Design review: a minibinder against a GAF domain-containing protein

The target is a GAF domain-containing protein from Sphingomonas, and the sequence used here may be only one domain of it.

Target sequence: MLMTGPMIVADEAARQAAVDRLDLPSKRWDERLQRIAERAADVARTPIGAISVVDRARQWMIAKRGPVEDEVPRALSFCAMAIHRPGEALIVPDAAQDPRFANNPYVKGTPAIRFYVGIPLVDRSGYPLGALCVIDHEPHQQMPDLYDLSALAREAERIFIQPN

Starting binder, an 89-residue minibinder: MLLKEFLKYLEKRIKEELKDFKRSFKILVKKYLKLFESRKDKESKKEILKNFFETTEQLLDDHKYGFEQIKEEFKDYKEELKREKERER

Modelled complex:
Amino acid sequence: MLMTGPMIVADEAARQAAVDRLDLPSKRWDERLQRIAERAADVARTPIGAISVVDRARQWMIAKRGPVEDEVPRALSFCAMAIHRPGEALIVPDAAQDPRFANNPYVKGTPAIRFYVGIPLVDRSGYPLGALCVIDHEPHQQMPDLYDLSALAREAERIFIQPN
Amino acid sequence: MLLKEFLKYLEKRIKEELKDFKRSFKILVKKYLKLFESRKDKESKKEILKNFFETTEQLLDDHKYGFEQIKEEFKDYKEELKREKERER
Repeated sequence: MLMTGPMIVADEAARQAAVDRLDLPSKRWDERLQRIAERAADVARTPIGAISVVDRARQWMIAKRGPVEDEVPRALSFCAMAIHRPGEALIVPDAAQDPRFANNPYVKGTPAIRFYVGIPLVDRSGYPLGALCVIDHEPHQQMPDLYDLSALAREAERIFIQPN
Repeated sequence: MLLKEFLKYLEKRIKEELKDFKRSFKILVKKYLKLFESRKDKESKKEILKNFFETTEQLLDDHKYGFEQIKEEFKDYKEELKREKERER
């Protein structure tokens, strides 16, 4: 595993402050974010597309298409793992075979997550806020179009940083 | 910031941290218990229990970090009061 980026885990206080400054709860279910989540699911051909926010102790969905939990404890969150490397997508073709996730109860039990791709969302200073993610209950052998997913992630970032 | 306002802020922050922990722990217990009861073999049950304890330790570590942040805010406020007292002399 290759660790990169100077603002990973060691700067959590600054990261949480960046999240807090954006007043993201007021943007929950914004139609623009909902459309981005839907397009992400279409690009990846998954039943679930979502945009998450990673807070101090939990991950919550600011937008989603498909049946996915509205929030998850951070200790169990795929998106919390994704934000450790904000310049990279976290790609999990089969969570049941991935040592990082195989014992996660969201993988072994309901909802039985198997496929996950998360693209970190960053603010203007590079602090990771959450992720654009796509999720399936079946593993995928082919990778989704990361260029298209990354473009959608950049659109979501612009909405995150806009004043209400 | 007035001392009264700062103390109310700290109380709120501590209460929120505890509330979040209780909510997260309840979720962990529910998920792991359901998973534990869904398996029949002893080895799977042992692995689930091990993972529950490991995840609970991580949850505690996440909230320990939250309390360390509160501690730093308190330290910063103490330094602010010292500077204001020195200025009034």

Every structure described here is a computed model, and whether each change helped or hurt binding was likewise predicted by computation, with no measurement to confirm it.

The first mutant carried two changes on the binder, S24D and H63F. S24, on helix 1, sat against the target's P73, while H63, on helix 2, made only slight contact with the target's A57. Swapped into the starting binder, which was the first working design, the pair was predicted to impair binding, so the working design stayed as it was. The model of this mutant was too uncertain to read contacts from. One possible reason is that D24 put a charge where a small side chain had met a nonpolar proline, but the two changes were not separated.

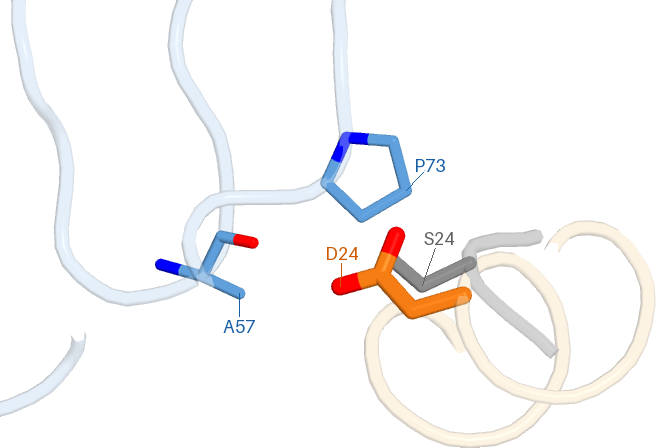
Close-up of S24D, with the old side chain in gray, the new one in orange and the target's A57 and P73 in blue. These views use one predicted model apiece and draw its polar contacts as dashes; a bond that most other predictions lack is treated as absent in the text.

The next mutant combined Y32M and Y65K. Y32, on helix 1, lay against the target's P105. Y65, on helix 2, touched the target's E12 and hydrogen-bonded to the backbone of its A13. Checked in silico, the combination looked like a binder downgrade, and it was not kept. Again the model gave no dependable contacts. Both changes removed an aromatic ring that had been in use at the interface, which may be why the prediction fell, though the share of each is unknown.

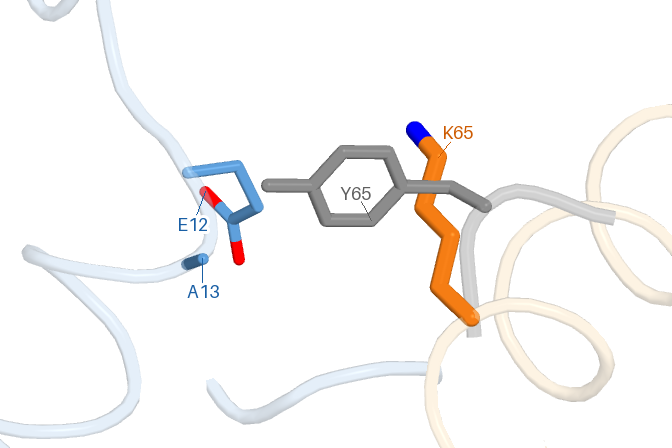
Close-up of Y65K, with the target's E12 and A13.

K34E came next, alone. K34, on helix 1, only grazed the target's T110. The binder was changed by K34E, and what followed for predicted binding was enhancement, so E34 entered the working design. E34 itself made no steady contact with the target. Elsewhere, Q58 now reached the target's M7 and Y65 its I8, while K31 lost its salt bridge with the target's E69. These contacts do not clearly explain the gain.

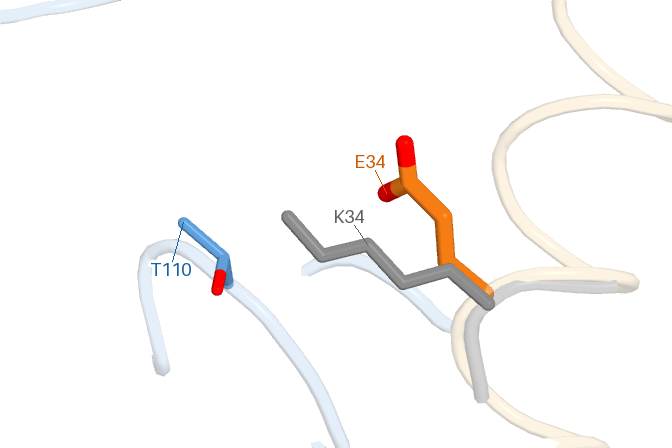
Close-up of K34E, with the target's T110.

Three changes were then made together: D41S in the loop between the helices, and E43M and E86V on helix 2. None of the three original residues had a steady contact with the target. The takeaway for the set was that predicted binding deteriorated, and the working design was left alone. M43 did find new contacts, with the target's N103 and K108. Against that, E47 lost its salt bridge with K108, R39 lost its hydrogen bond to the backbone of K108, and D20 lost its contact with A57. The lost charge pairing probably outweighed what the methionine gained.

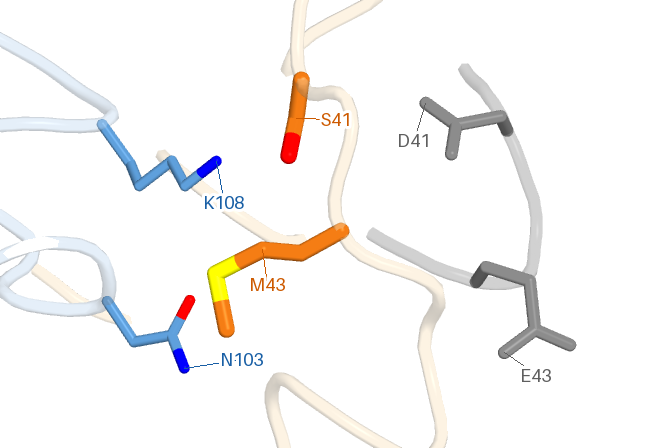
Close-up of E43M and D41S, with the old binder laid onto the new pose and the target's N103 and K108 drawn.

The mutant after that joined R23Y and S24W on helix 1 with T55M on helix 2. R23 formed a salt bridge with the target's E71, although it also lay near the like-charged R58. S24 met P73, and T55 met the target's L76. With all three installed, the binder was predicted to prove far inferior, and none was kept. No reliable contacts could be read from the model. R23Y removed the positive charge that had paired with E71, a likely contributor, but three changes at once leave the blame undivided.

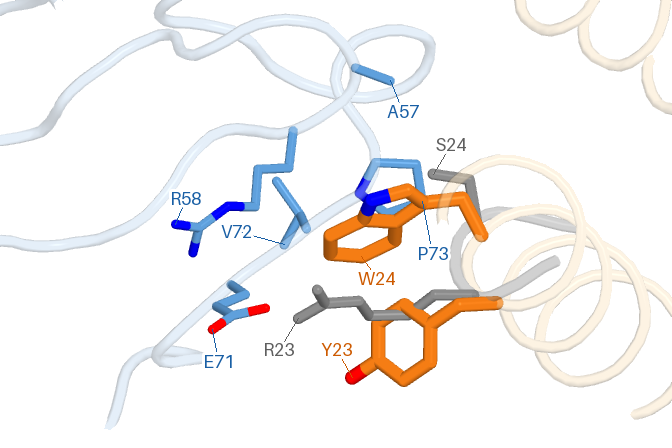
Close-up of S24W and R23Y, with the target's A57, R58, E71, V72 and P73.

D20S and E84G followed. D20, on helix 1, rested on the target's A57, and E84, on helix 2, had no steady contact. Swapped into the working design, the two changes were not predicted to alter binding appreciably, and they were not carried forward. S20 kept only a faint contact with A57, and Y65 lost its contact with I8. A small polar residue seemed to serve about as well at position 20, perhaps because D20 had no charge partner in the model.

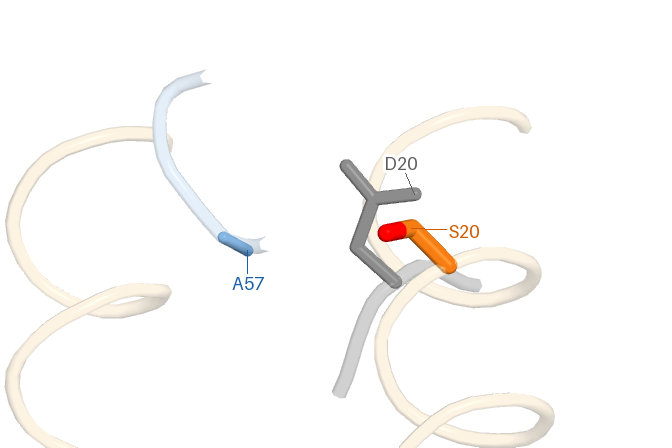
Close-up of D20S, with the target's A57.

The next mutant brought S24N, Y32D and Q58E together. S24 still met P73 and Y32 still met P105, while Q58 touched the target's P6, M7 and A75. Checked in silico, the trio looked like a binder downgrade, and the working design stood. The binder also shifted on the target. N24 kept P73 and added a hydrogen bond to the backbone of A57, but D32 and E58 were left with only slight contacts. Putting charge at two positions that had met nonpolar residues may have cost more than N24 gained.

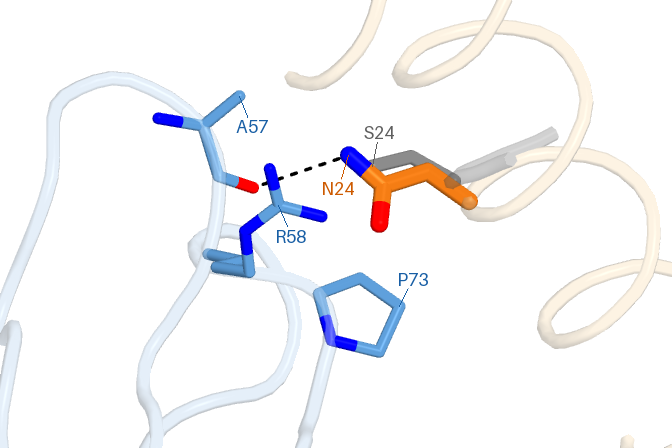
Close-up of S24N, with the target's A57, R58 and P73.

E47R was a single change on helix 2. In the working design, E47 formed a salt bridge with the target's K108. The binder was changed by E47R, and what followed for predicted binding was impairment, so E47 stayed. R47 now sat near K108 with the same charge. Replacing an attraction with a repulsion is the simplest reading, although other contacts moved as well: D20 lost A57, while H63 gained it.

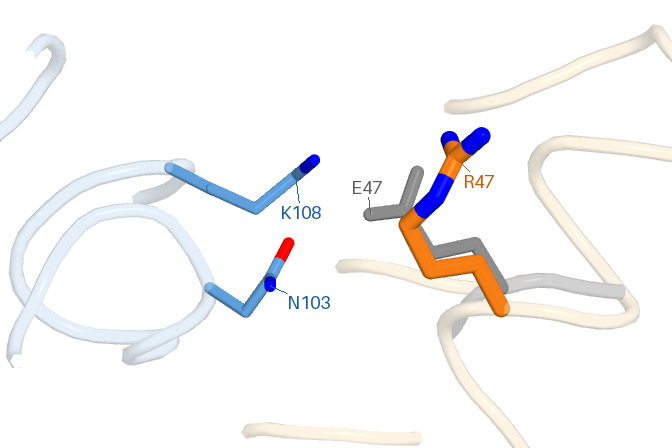
Close-up of E47R, with the target's N103 and K108.

Then came D20S, S24M and G66D. D20 lay on A57, S24 on P73, and G66, on helix 2, had no steady contact with the target. The takeaway for this set was a large predicted improvement in binding, and all three changes joined the working design. M24 now covered the target's R58, E71 and P73, and D66 met its R56. S20 did little. The likely reasons are the larger nonpolar surface of M24 and the opposite charges of D66 and R56, but the set does not show how much each contributed.

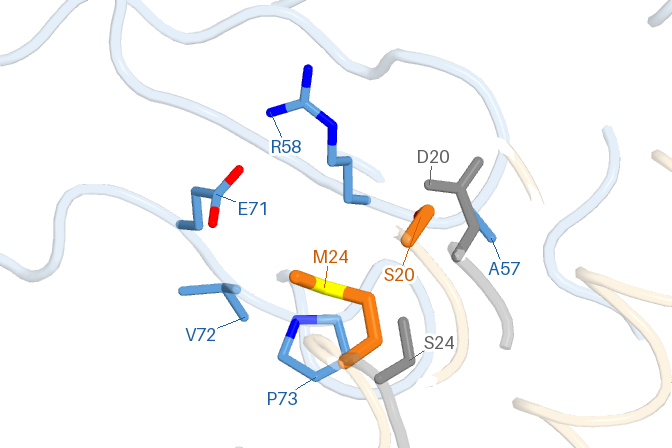
Close-up of S24M and D20S, with the target's A57, R58, E71, V72 and P73.

K31Y and L35F were next, both on helix 1. K31 touched the target's P105 and Y106 and hydrogen-bonded to the backbone of T110, while L35 lay against P105 and K108. With both installed, the binder was predicted to prove far inferior, and neither was kept. Y31 actually touched more residues, including a hydrogen bond to E69, and F35 kept both of its partners. However, the bond to T110's backbone was gone, and N51 lost its contact with N103. The loss of a positive charge beside the acidic E69 may have mattered too.

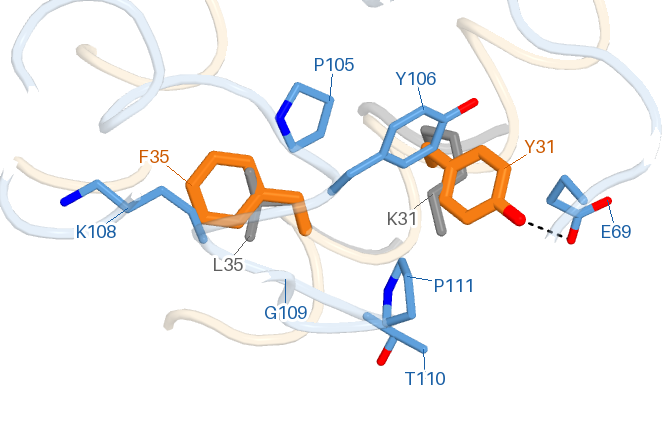
Close-up of K31Y and L35F, with the target's E69, P105, Y106, K108, G109, T110 and P111.

E43M was tried again, this time alone. E43 still had no steady contact with the target. Swapped into the working design, the change was predicted to impair binding greatly, and E43 was retained. M43 touched N103, and E34 gained hydrogen bonds to T110. Meanwhile R39 lost K108's backbone, Y65 lost A13's backbone, and N51 lost N103. The new nonpolar contact apparently did not repay those polar losses.

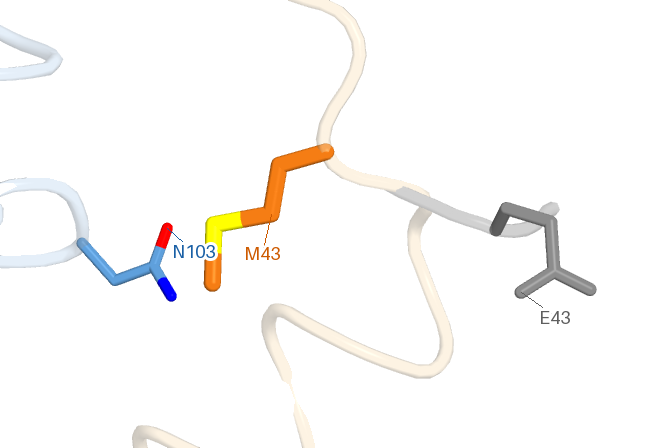
Close-up of E43M, with the old binder laid onto the new pose and the target's N103 drawn.

M24Y tested the recently changed position by itself. M24 covered R58, E71 and P73. Checked in silico, the change looked like a large binder downgrade, and M24 remained. Y24 met R58, V72 and P73 and formed a hydrogen bond with E71, so its own contacts looked respectable. Yet its neighbor R23 lost part of its contact with E71. The bulkier ring may have crowded that charged pair.

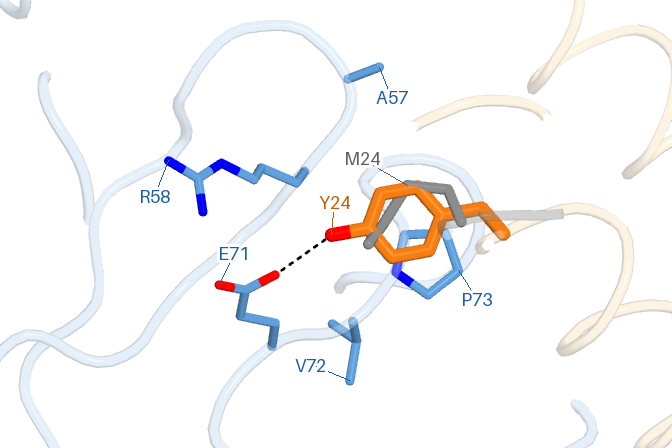
Close-up of M24Y, with the target's A57, R58, E71, V72 and P73.

Three changes on helix 1 followed: E17I, M24A and Y32V. E17 only skimmed the target's R56, M24 covered R58, E71 and P73, and Y32 met P105. The binder was changed by all three, and what followed for predicted binding was severe impairment, so none was kept. The model was too uncertain to show new contacts. A24 and V32 are both smaller than the residues they replaced, which would leave less surface to bury, but the individual effects cannot be separated.

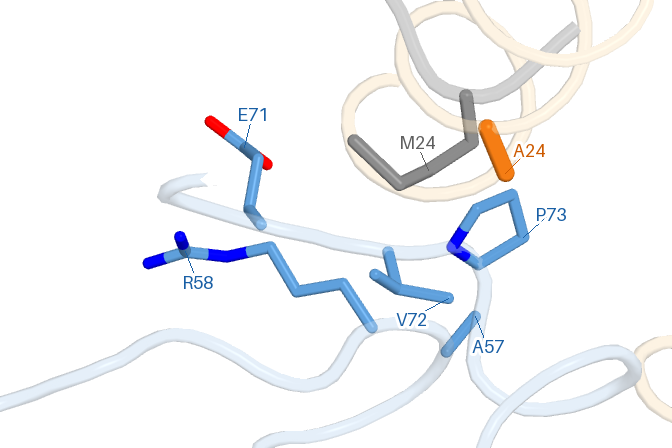
Close-up of M24A, with the target's A57, R58, E71, V72 and P73.

Y32M was then tested alone. Y32 lay against P105. The takeaway was that predicted binding deteriorated, and Y32 stayed. M32 still touched P105, and N51 exchanged its packing against N103 for a hydrogen bond to that residue's backbone. With the main contact kept, the loss probably reflects the missing aromatic ring, which suits a proline well.

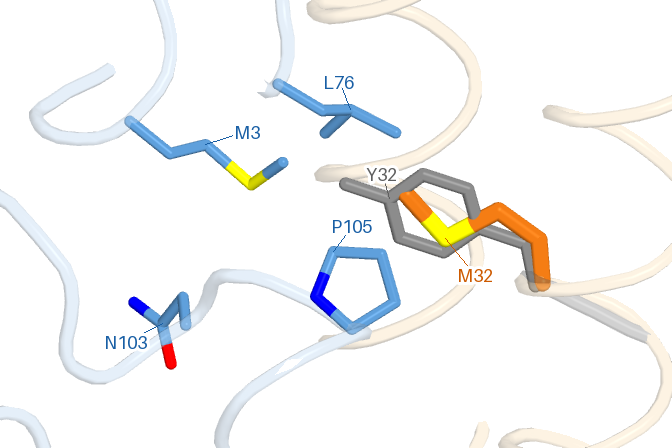
Close-up of Y32M, with the target's M3, L76, N103 and P105.

The next mutant held R23N, E54K and Q69E. R23 formed its salt bridge with E71, E54 had no steady contact, and Q69 had only a slight one with A13. With these installed, the binder was predicted to prove far inferior, and the working design was unchanged. N23 had no steady contact. E69 of the binder and D66 both formed salt bridges with the target's R56, yet Y65 lost E12 and A13. The new pairs evidently did not make up for the losses, of which the R23 to E71 bridge is a likely major one.

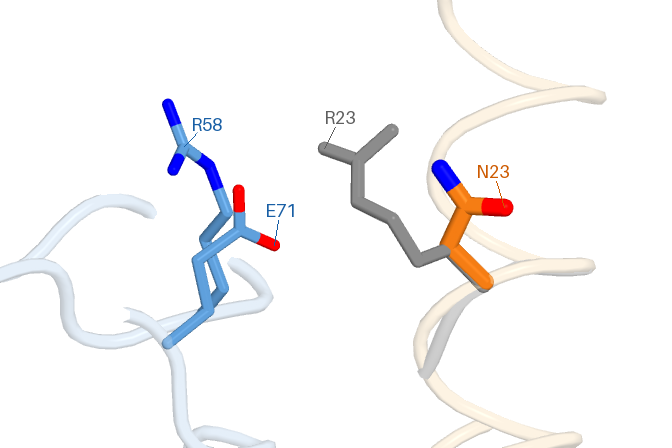
Close-up of R23N, with the target's R58 and E71.

L59V and H63Y came together on helix 2. L59 made slight contact with P73 and A75, and H63 lay on A57. Swapped into the working design, the pair was predicted to boost binding, and both changes were adopted. V59 kept the same slight contacts and Y63 kept A57, while M24 gained V72 and I27 lost P73. The larger aromatic Y63 may cover A57 better, but the contacts alone do not settle it.

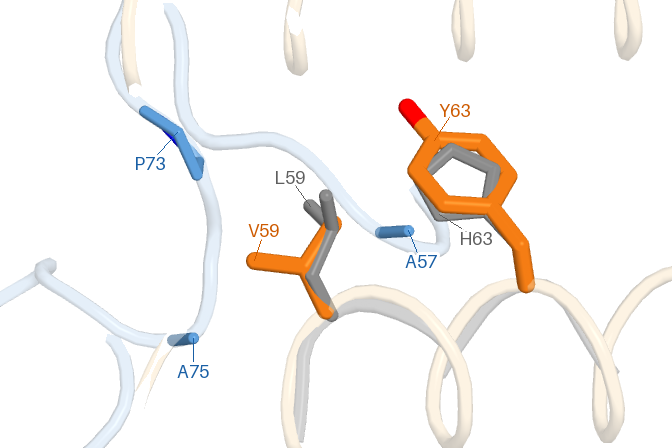
Close-up of L59V and H63Y, with the target's A57, P73 and A75.

M24I was another single change at position 24. M24 now touched R58, E71, V72 and P73. Checked in silico, the change looked like a wash, and M24 was kept. I24 held every one of those contacts except V72. Its similar size and nonpolar character probably explain why so little changed.

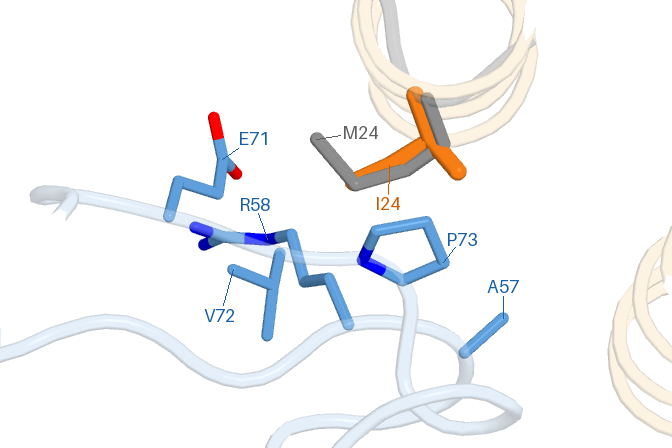
Close-up of M24I, with the target's A57, R58, E71, V72 and P73.

The best design overall was therefore the one carrying D20S, S24M, K34E, L59V, H63Y and G66D, and it was predicted to bind far better than the starting binder.

Final binder: MLLKEFLKYLEKRIKEELKSFKRMFKILVKKYLELFESRKDKESKKEILKNFFETTEQVLDDYKYDFEQIKEEFKDYKEELKREKERER

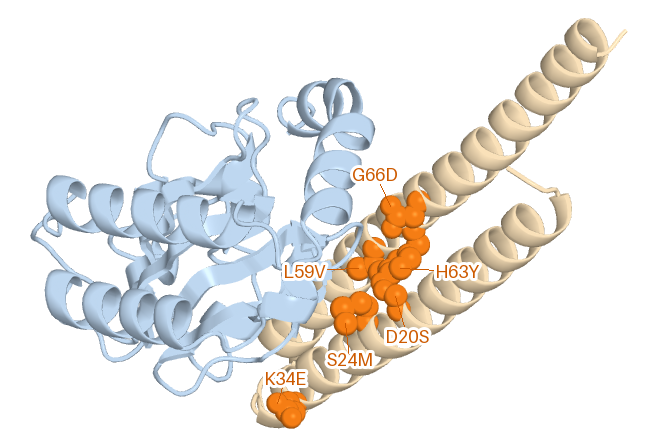
The whole final complex, with the target in pale blue, the binder in pale orange and the side chains that differ from the start shown as orange spheres.

For the next round, the predictions favor a nonpolar, medium-sized side chain at position 24, facing the target's R58, E71 and P73. Methionine and isoleucine came out alike there, and tyrosine alone fared far worse. Aspartate, asparagine, tryptophan and alanine appeared only in losing combinations, so the case against them is weaker. Y32 should stay aromatic against P105, since methionine alone lowered the prediction. R23 should probably keep its positive charge for E71, as both combinations that removed it fell far. E47 should stay acidic opposite K108, and E43 should not become methionine, even though it touches little itself. E34 is worth keeping, although its benefit is unexplained. Near R56 and A57, D66 and Y63 look favorable, but each arrived with other changes. K31, L35 and Y65 are best left alone until they are tested singly. Above all, the predictions warn against trading a charge pair or a hydrogen bond to the target's backbone for a new nonpolar contact, and against judging a change by its own contacts alone.